# Reading the interface of a minibinder against UPF0102 protein COA56_09385

The starting design is a 67-residue helical minibinder that rests its first helix and the start of its third against the target, UPF0102 protein COA56_09385 from Chloroflexota. All structures and binding effects here are computed, and only experiments could confirm them.

Target sequence: MGRWGEDHARRYLEGKGYTVSATNYRSRWGEVDIVAQQGEELVFVEVKTRRGAGFGTPEESVTATKSHRLIATAQDYLQKNGLEQSPWRVDLISIHLDEKGKLLGVSHLENALEE

Starting binder: QNNAKYSKDTKEGKRLRTKAKKLIFDTYKSGKPSMSKAEIEKLYNELLEYGFNSESFLMKSVKSYLQ

A model of the two together, with the target as the first chain:
């Protein structure tokens, strides 16, 4: 289930012209679902899949605890890859499914930690 | 808050964003900010001038270090 959502988000990003550099990147502080690049900018993507009758609620935000872990994991990736000087951001992709698993829609919130 | 003097999508806005994220990471890692309160206050005011949302996780975090 999570793998399907992440695969769908990856294809969504590639269809918008992003280059996906890694999936399921792990650091000692946490993990990030997708590492992508849009032009010169590194984009660290959290993917959430939502199923069922709760459709129509406001777009979910990233919790403070997860936000800290995402920043730390992003910095870890940048340091290990010599990209400390590169611009980067965190995005949230939400995949909405009905109770039977049919895709209802995809939401993409850019700069989720700044919104 | 559309009173921004500059755009956060400029080269300087991106630099300030990176600086704020590093401050947050350093504070998370060590338990205390890596800058003086005077430096943090300057950074916070610059972020406001560049249109960063004062209610965002980023801005609330930076502001919290001034307490």
């Amino acid at each position: 289930m999570g793998r399907w959502g992440e695969d769908h988000a990856r294809r969504y990003l590639e269809g918008k012209g992003y280059t996906v550099s890694a999936t399921n990147y792990r650091s000692r502080w946490g993990e990030v679902d997708i590492v992508a690049q849009q032009g010169e900018e590194l984009v660290f993507v959290e993917v959430k899949t939502r199923r069922g009758a709760g459709f129509g609620t406001p777009e979910e935000s990233v919790t403070a605890t997860k936000s800290h872990r995402l920043i730390a994991t992003a910095q870890d990736y940048l340091q290990k890859n010599g990209l400390e000087q590169s611009p980067w951001r965190v995005d949230l992709i939400s995949i909405h499914l009905d109770e039977k698993g049919k895709l209802l829609g995809v939401s993409h919130l850019e700069n989720a930690l700044e919104e | 808050q559309n009173n921004a003097k500059y755009s956060k999508d400029t080269k300087e806005g991106k630099r300030l964003r990176t600086k704020a994220k590093k401050l947050i990471f350093d504070t998370y890692k060590s338990g205390k900010p890596s800058m003086s309160k005077a430096e943090i206050e300057k950074l916070y005011n610059e972020l406001l001038e560049y249109g960063f949302n004062s209610e965002s996780f980023l801005m609330k975090s930076v502001k919290s270090y001034l307490q």

Along binder helix 1, Arg17 forms a salt bridge with target Glu114, Lys21 meets target Trp88, and Ile24, Phe25 and Tyr28 cover a target patch made of Trp29, His68, Ile71, Ala72 and Gln75. In binder helix 3, Phe57 and Leu58 make backbone hydrogen bonds with target Leu113. The binder's loop residues Lys8, Phe52 and Ser56 gather around the target's acidic end, Glu114 and Glu115.

Each mutant is built from, and compared with, the best design so far, called the parent.

## 1. R15A

Binder Arg15 sits in helix 1 without a lasting target contact. With alanine there, the design ranks about level with the parent. Ala15 makes no contact either, so the long, charged side chain appears unnecessary for the interface. The swap is not kept.

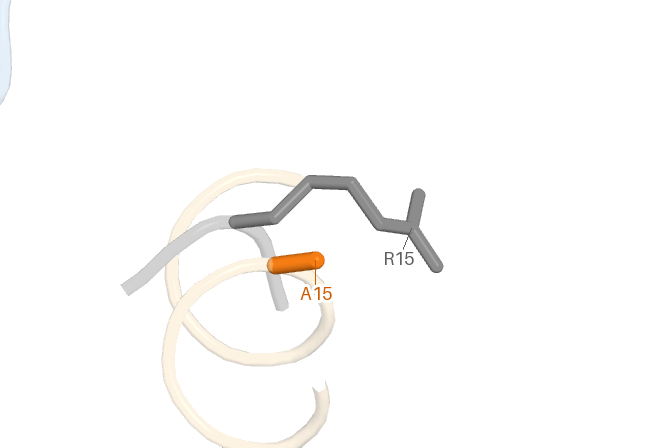
R15A, with no target residue near enough to draw; close-ups show the old side chain in gray, the new one in orange and target residues in blue. These views use one predicted model apiece and draw its polar contacts as dashes; the discussion ignores those that don't recur across predictions.

## 2. L58I

Binder Leu58 bonds through its backbone to target Leu113. Swapping it for its isomer leaves the ranking essentially unchanged, and the parent stays. Ile58 keeps the hydrogen bond and also leans on Leu113, evidently to little benefit.

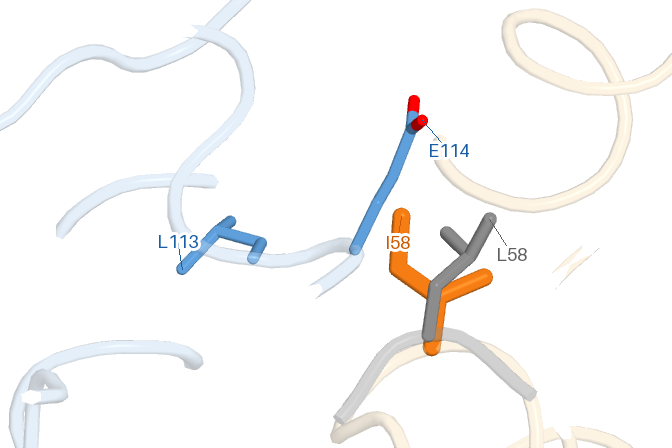
L58I beside target Leu113 and Glu114.

## 3. R17Q

Binder Arg17 lies against target Glu114 and pairs with its charge. The glutamine mutant is expected to bind about as well, so arginine remains. Gln17 still touches Glu114 and hydrogen-bonds to it, which may compensate for the lost salt bridge.

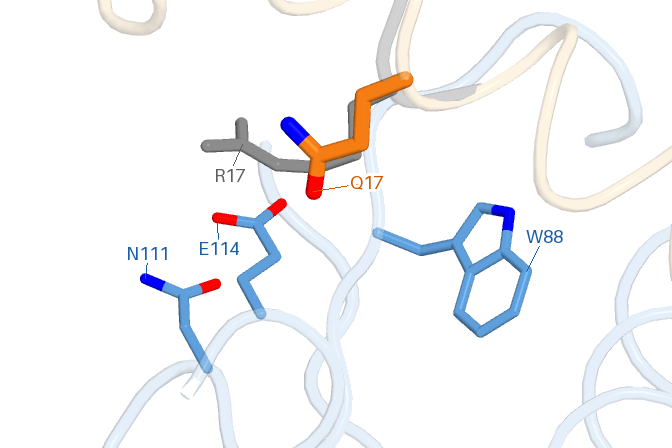
R17Q with target Trp88, Asn111 and Glu114.

## 4. E41R

The binder's Glu41, in helix 2, has no regular partner on the target. Reversing its charge makes little difference to the ranking and is not carried forward. Arg41 also stays clear of the target, the likely reason for this indifference.

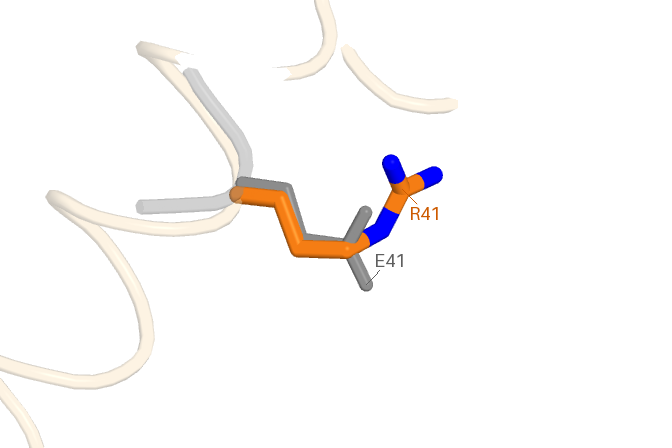
E41R on the binder, with no target residue within drawing range.

## 5. S56K and L58F

Binder Ser56 touches target Glu114 and Glu115 from a loop, while Leu58 bonds to target Leu113. Together, the swaps are predicted to destabilize the complex severely. The mutant cannot be placed reliably, so its contacts are unknown. Two larger side chains may crowd this junction, but neither can be blamed alone.

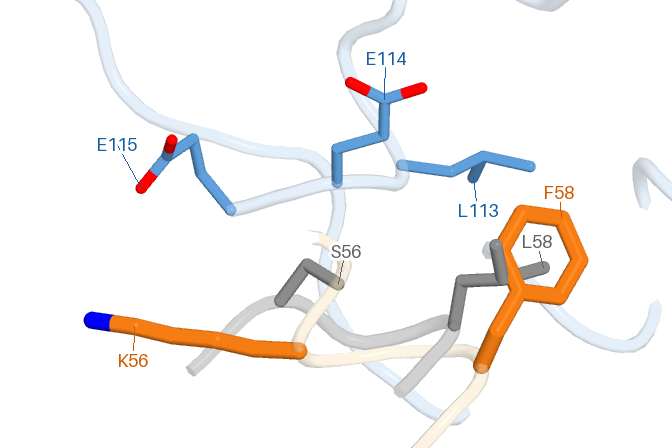
S56K and L58F near target Leu113, Glu114 and Glu115.

## 6. K8Y and F57Y

Binder Lys8 forms a salt bridge with target Glu115, and Phe57 nestles among target Ala64, Ser67, His68, Ile71 and Leu113. With tyrosine at both positions, the design ranks far lower. Its position on the target becomes uncertain. The cost could come from losing a charge pair, burying a hydroxyl group, or both.

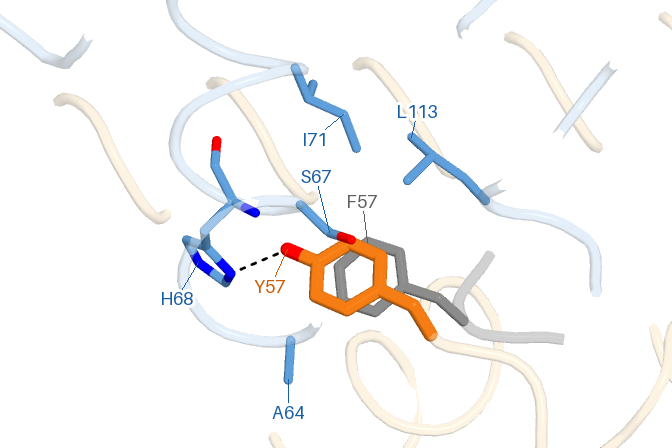
F57Y among target Ala64, Ser67, His68, Ile71 and Leu113.

## 7. L58P

Proline replaces binder Leu58, a backbone partner of target Leu113. This mutant is expected to be a much weaker binder, and no dependable arrangement emerges. Proline lacks an amide hydrogen and restricts the backbone, so it probably disrupts the pairing that leucine and isoleucine both support.

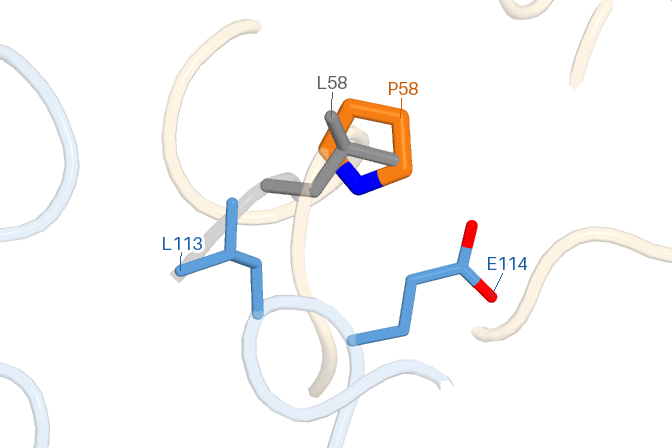
L58P next to target Leu113 and Glu114.

## 8. F25N

Binder Phe25, in helix 1, lays its ring against target Trp29, Ala72 and Gln75. With asparagine, the modelled interface improves, and this mutant becomes the parent. Asn25 touches target Ile71 and Gln75. A compact polar side chain may fit this partly polar stretch of helix more comfortably than a bulky ring.

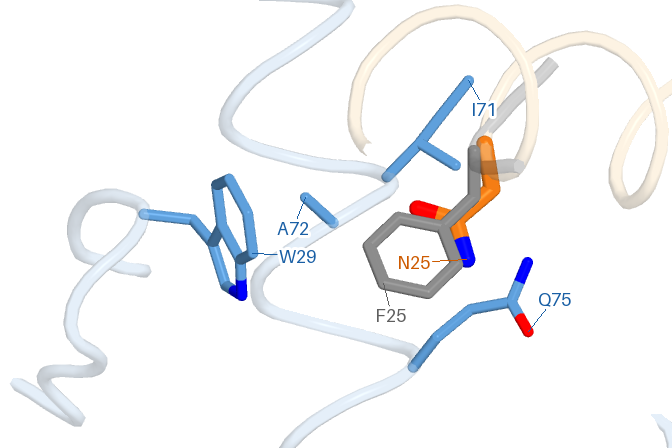
F25N with target Trp29, Ile71, Ala72 and Gln75.

## 9. R17H

Histidine takes the place of binder Arg17, the salt-bridge partner of target Glu114. The mutant ranks far below the parent and has no trustworthy placement. Since neutral glutamine is tolerated in the starting design, lost charge alone is an unlikely explanation. The shorter, stiffer histidine may be unable to present a polar group to Glu114.

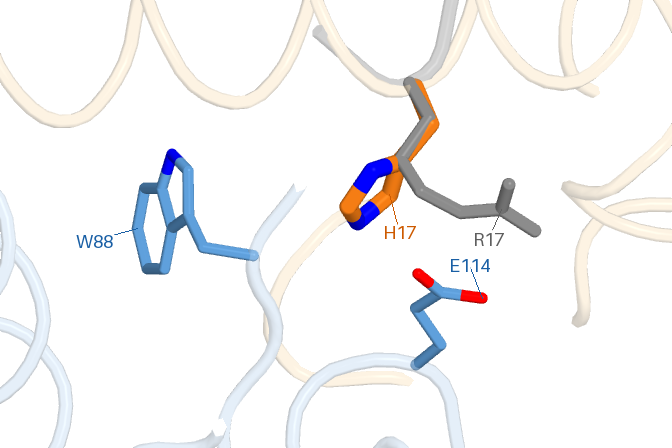
R17H laid onto the earlier design's pose, with target Trp88 and Glu114.

## 10. N53S

Binder Asn53, in a loop, only grazes target Glu114 and Glu115. Serine leaves the predicted stability of the complex about the same and is not adopted. Ser53 brushes Glu114 alone, suggesting that these marginal contacts contribute little.

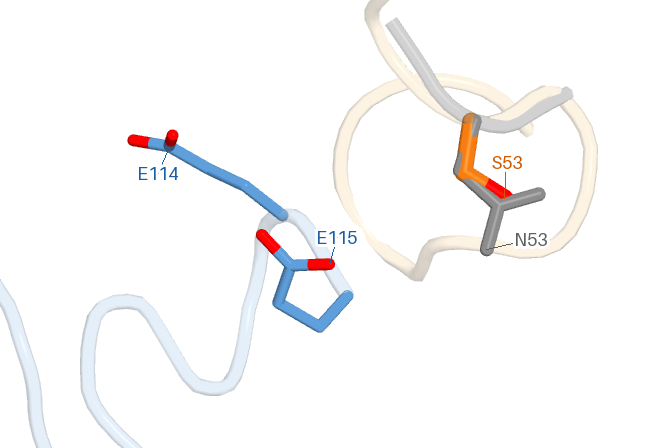
N53S near target Glu114 and Glu115.

## 11. T10S

Binder Thr10 is a loop residue with no persistent target contact. The serine mutant ranks alongside the parent, which is retained. Ser10 is equally uninvolved, so the missing methyl group probably has no role at the interface.

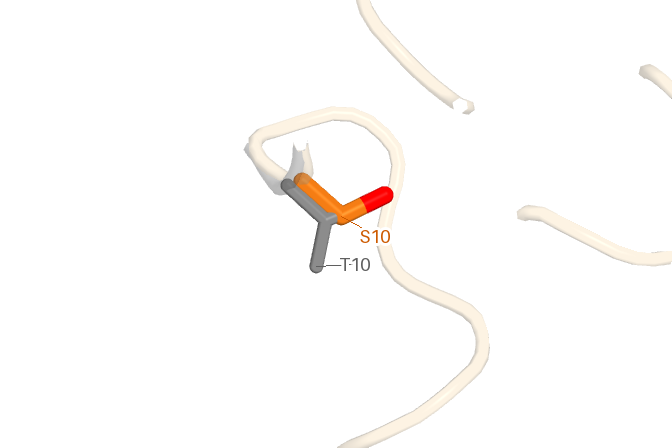
T10S, with no target residue close enough to show.

## 12. N25D

Binder Asn25 rests against target Ile71 and Gln75. Aspartate, similar in shape but negatively charged, is predicted to stabilize the complex and joins the parent. Asp25 touches the same residues, so the contacts do not explain the gain.

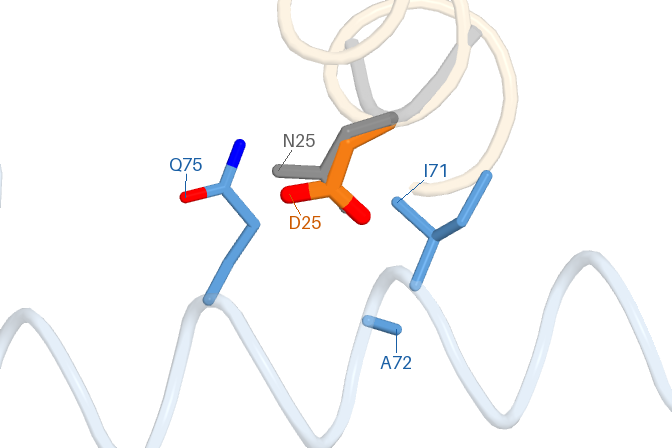
N25D facing target Ile71, Ala72 and Gln75.

## 13. Y28V and F57Y

Binder Tyr28 covers target Trp29, His68 and Ala72. In this parent, Phe57 meets target Ala64, Ser67 and His68 and bonds to the Leu113 backbone. The double mutant is expected to be a far weaker binder, with no well-defined position on the target. Both mutants carrying F57Y fare badly, which casts suspicion on it, but losing the Tyr28 ring could also be responsible.

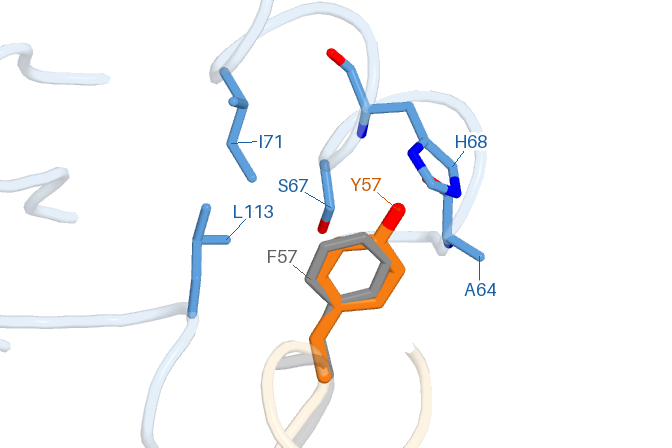
F57Y laid onto the earlier design's pose, among target Ala64, Ser67, His68, Ile71 and Leu113.

## 14. F57G

Glycine removes the ring that binder Phe57 sets against target Ala64, Ser67 and His68. The modelled interface deteriorates sharply. Gly57 keeps only the backbone bond to target Leu113. Elsewhere, binder Lys8 gains a salt bridge to target Glu114, binder Ile24 picks up target His68 and Ile71, and binder Asp25 leaves Ile71. These shifts do not make up the loss, suggesting that the ring's packing matters, although glycine's flexibility may also loosen helix 3.

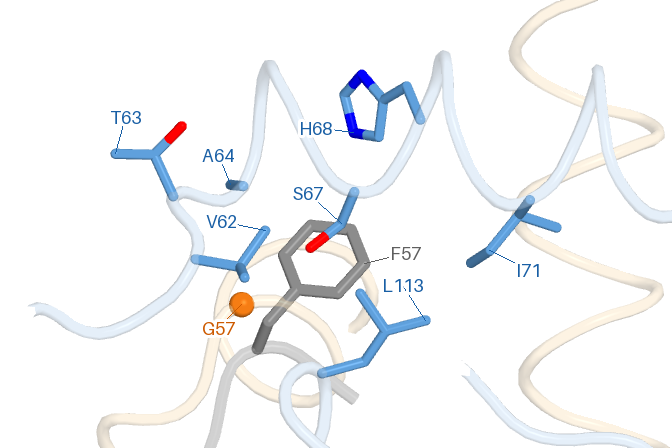
F57G with target residues including Ala64, Ser67, His68, Ile71 and Leu113.

## 15. K21Y and K42E

Binder Lys21 lies along target Trp88 and hydrogen-bonds to its backbone, while Lys42, in helix 2, has no lasting target contact. The pair is predicted to stabilize the complex greatly, and both swaps enter the parent.

Tyr21 fits against target Ile71, Trp88 and Leu113 and hydrogen-bonds to Glu114. Binder Lys14 and Arg17 gain salt bridges to the target's Glu41, and Lys14 also touches target Pro87. Binder Glu42 stays out of contact. Tyrosine seems the likelier contributor, offering a ring to a hydrophobic patch and a hydroxyl to its acidic edge, but neither swap is tested alone.

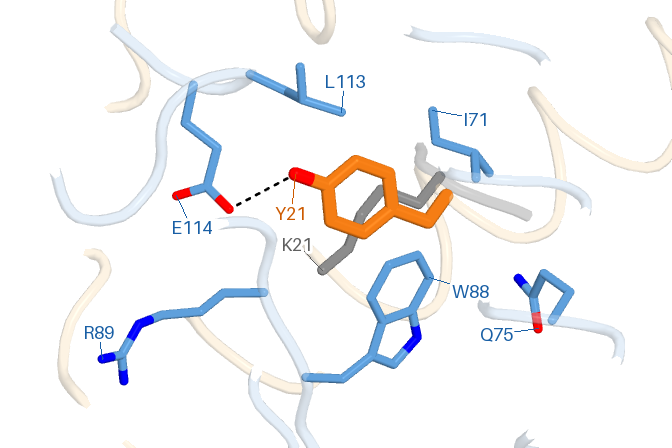
K21Y with target Ile71, Gln75, Trp88, Arg89, Leu113 and Glu114.

## 16. D25Y and S56T

Binder Asp25 now touches target Ile71, Ala72 and Gln75, and Ser56 sits against target Glu114 and Glu115. This mutant ranks much lower. Tyr25 loses Ile71, while Thr56 keeps serine's partners. Binder Lys29 leaves target Ala72, although binder Ile24, Tyr28 and Leu58 gain contacts with target Ile71, Trp29 and Glu114, respectively. A poorly fitting ring at position 25 would agree with the F25N result, but threonine's branched side chain could also strain the loop.

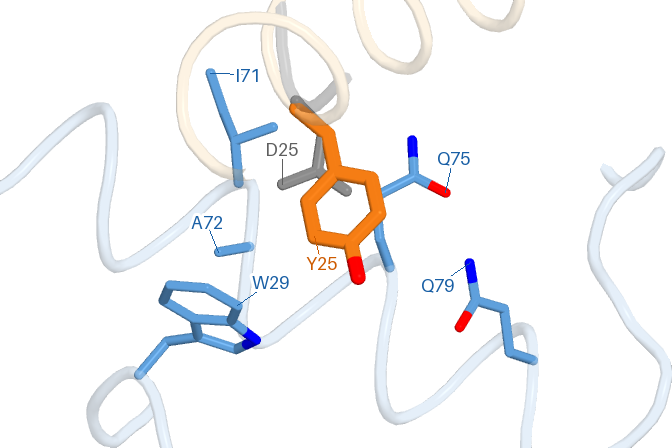
D25Y with target Trp29, Ile71, Ala72, Gln75 and Gln79.

## 17. Y21R and K29Y

Binder Tyr21 engages target Ile71, Trp88, Leu113 and Glu114, and Lys29, farther along helix 1, touches target Trp29 and Ala72. The swaps are predicted to destabilize the complex badly, so the parent stands. No reliable binding geometry emerges. Putting a charge in place of the ring at position 21 is a plausible cause, though added bulk at 29 cannot be excluded.

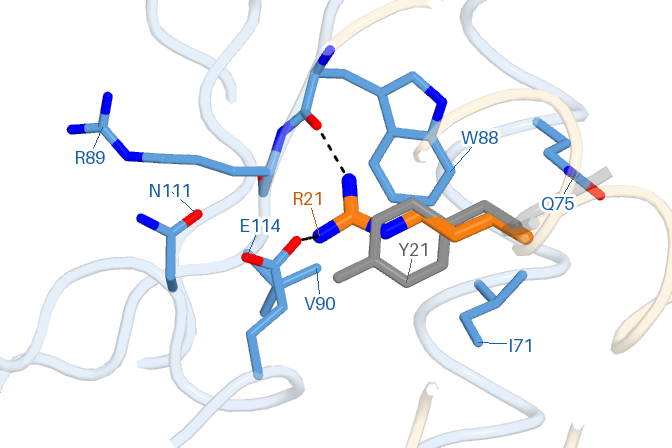
Y21R with target residues including Ile71, Trp88, Asn111 and Glu114.

## The final design and what the target wants

The best design is mutant 15, which carries K21Y, F25D and K42E relative to the start. It ranks far above the starting design, and its interface is predicted with confidence.

Final binder: QNNAKYSKDTKEGKRLRTKAYKLIDDTYKSGKPSMSKAEIEELYNELLEYGFNSESFLMKSVKSYLQ

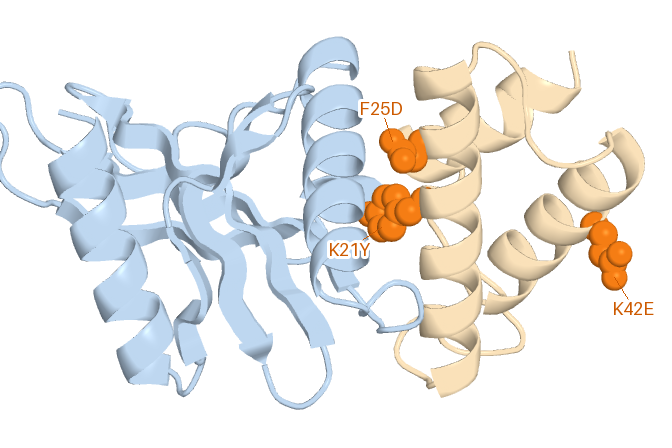
The final complex, with the target in pale blue, the binder in pale orange and side chains that differ from the start as orange spheres.

The predictions favor two aromatic anchors on the binder: tyrosine at 21, spanning target Ile71, Trp88 and Leu113 while reaching Glu114, and phenylalanine at 57, against the target helix from Ala64 to Ile71. Binder position 58 suits leucine or isoleucine, which preserve the backbone pairing with target Leu113. Position 25 does best with a small polar residue, aspartate ahead of asparagine. Position 17 suits a long, flexible hydrogen-bond donor, and in the final design Arg17 joins Lys8 and Lys14 in meeting the target's glutamates. Binder Tyr28 and Lys29 cover the area around target Ala72, though neither is tested alone.

The predictions argue against glycine at binder position 57, proline at 58 and histidine at 17. Tyrosine at 25 or 57, arginine at 21 and extra bulk at 56 and 58 also look risky, but that evidence comes largely from paired swaps. The swaps tried at binder positions 10, 15, 41 and 53, outside the interface or on its rim, make little difference.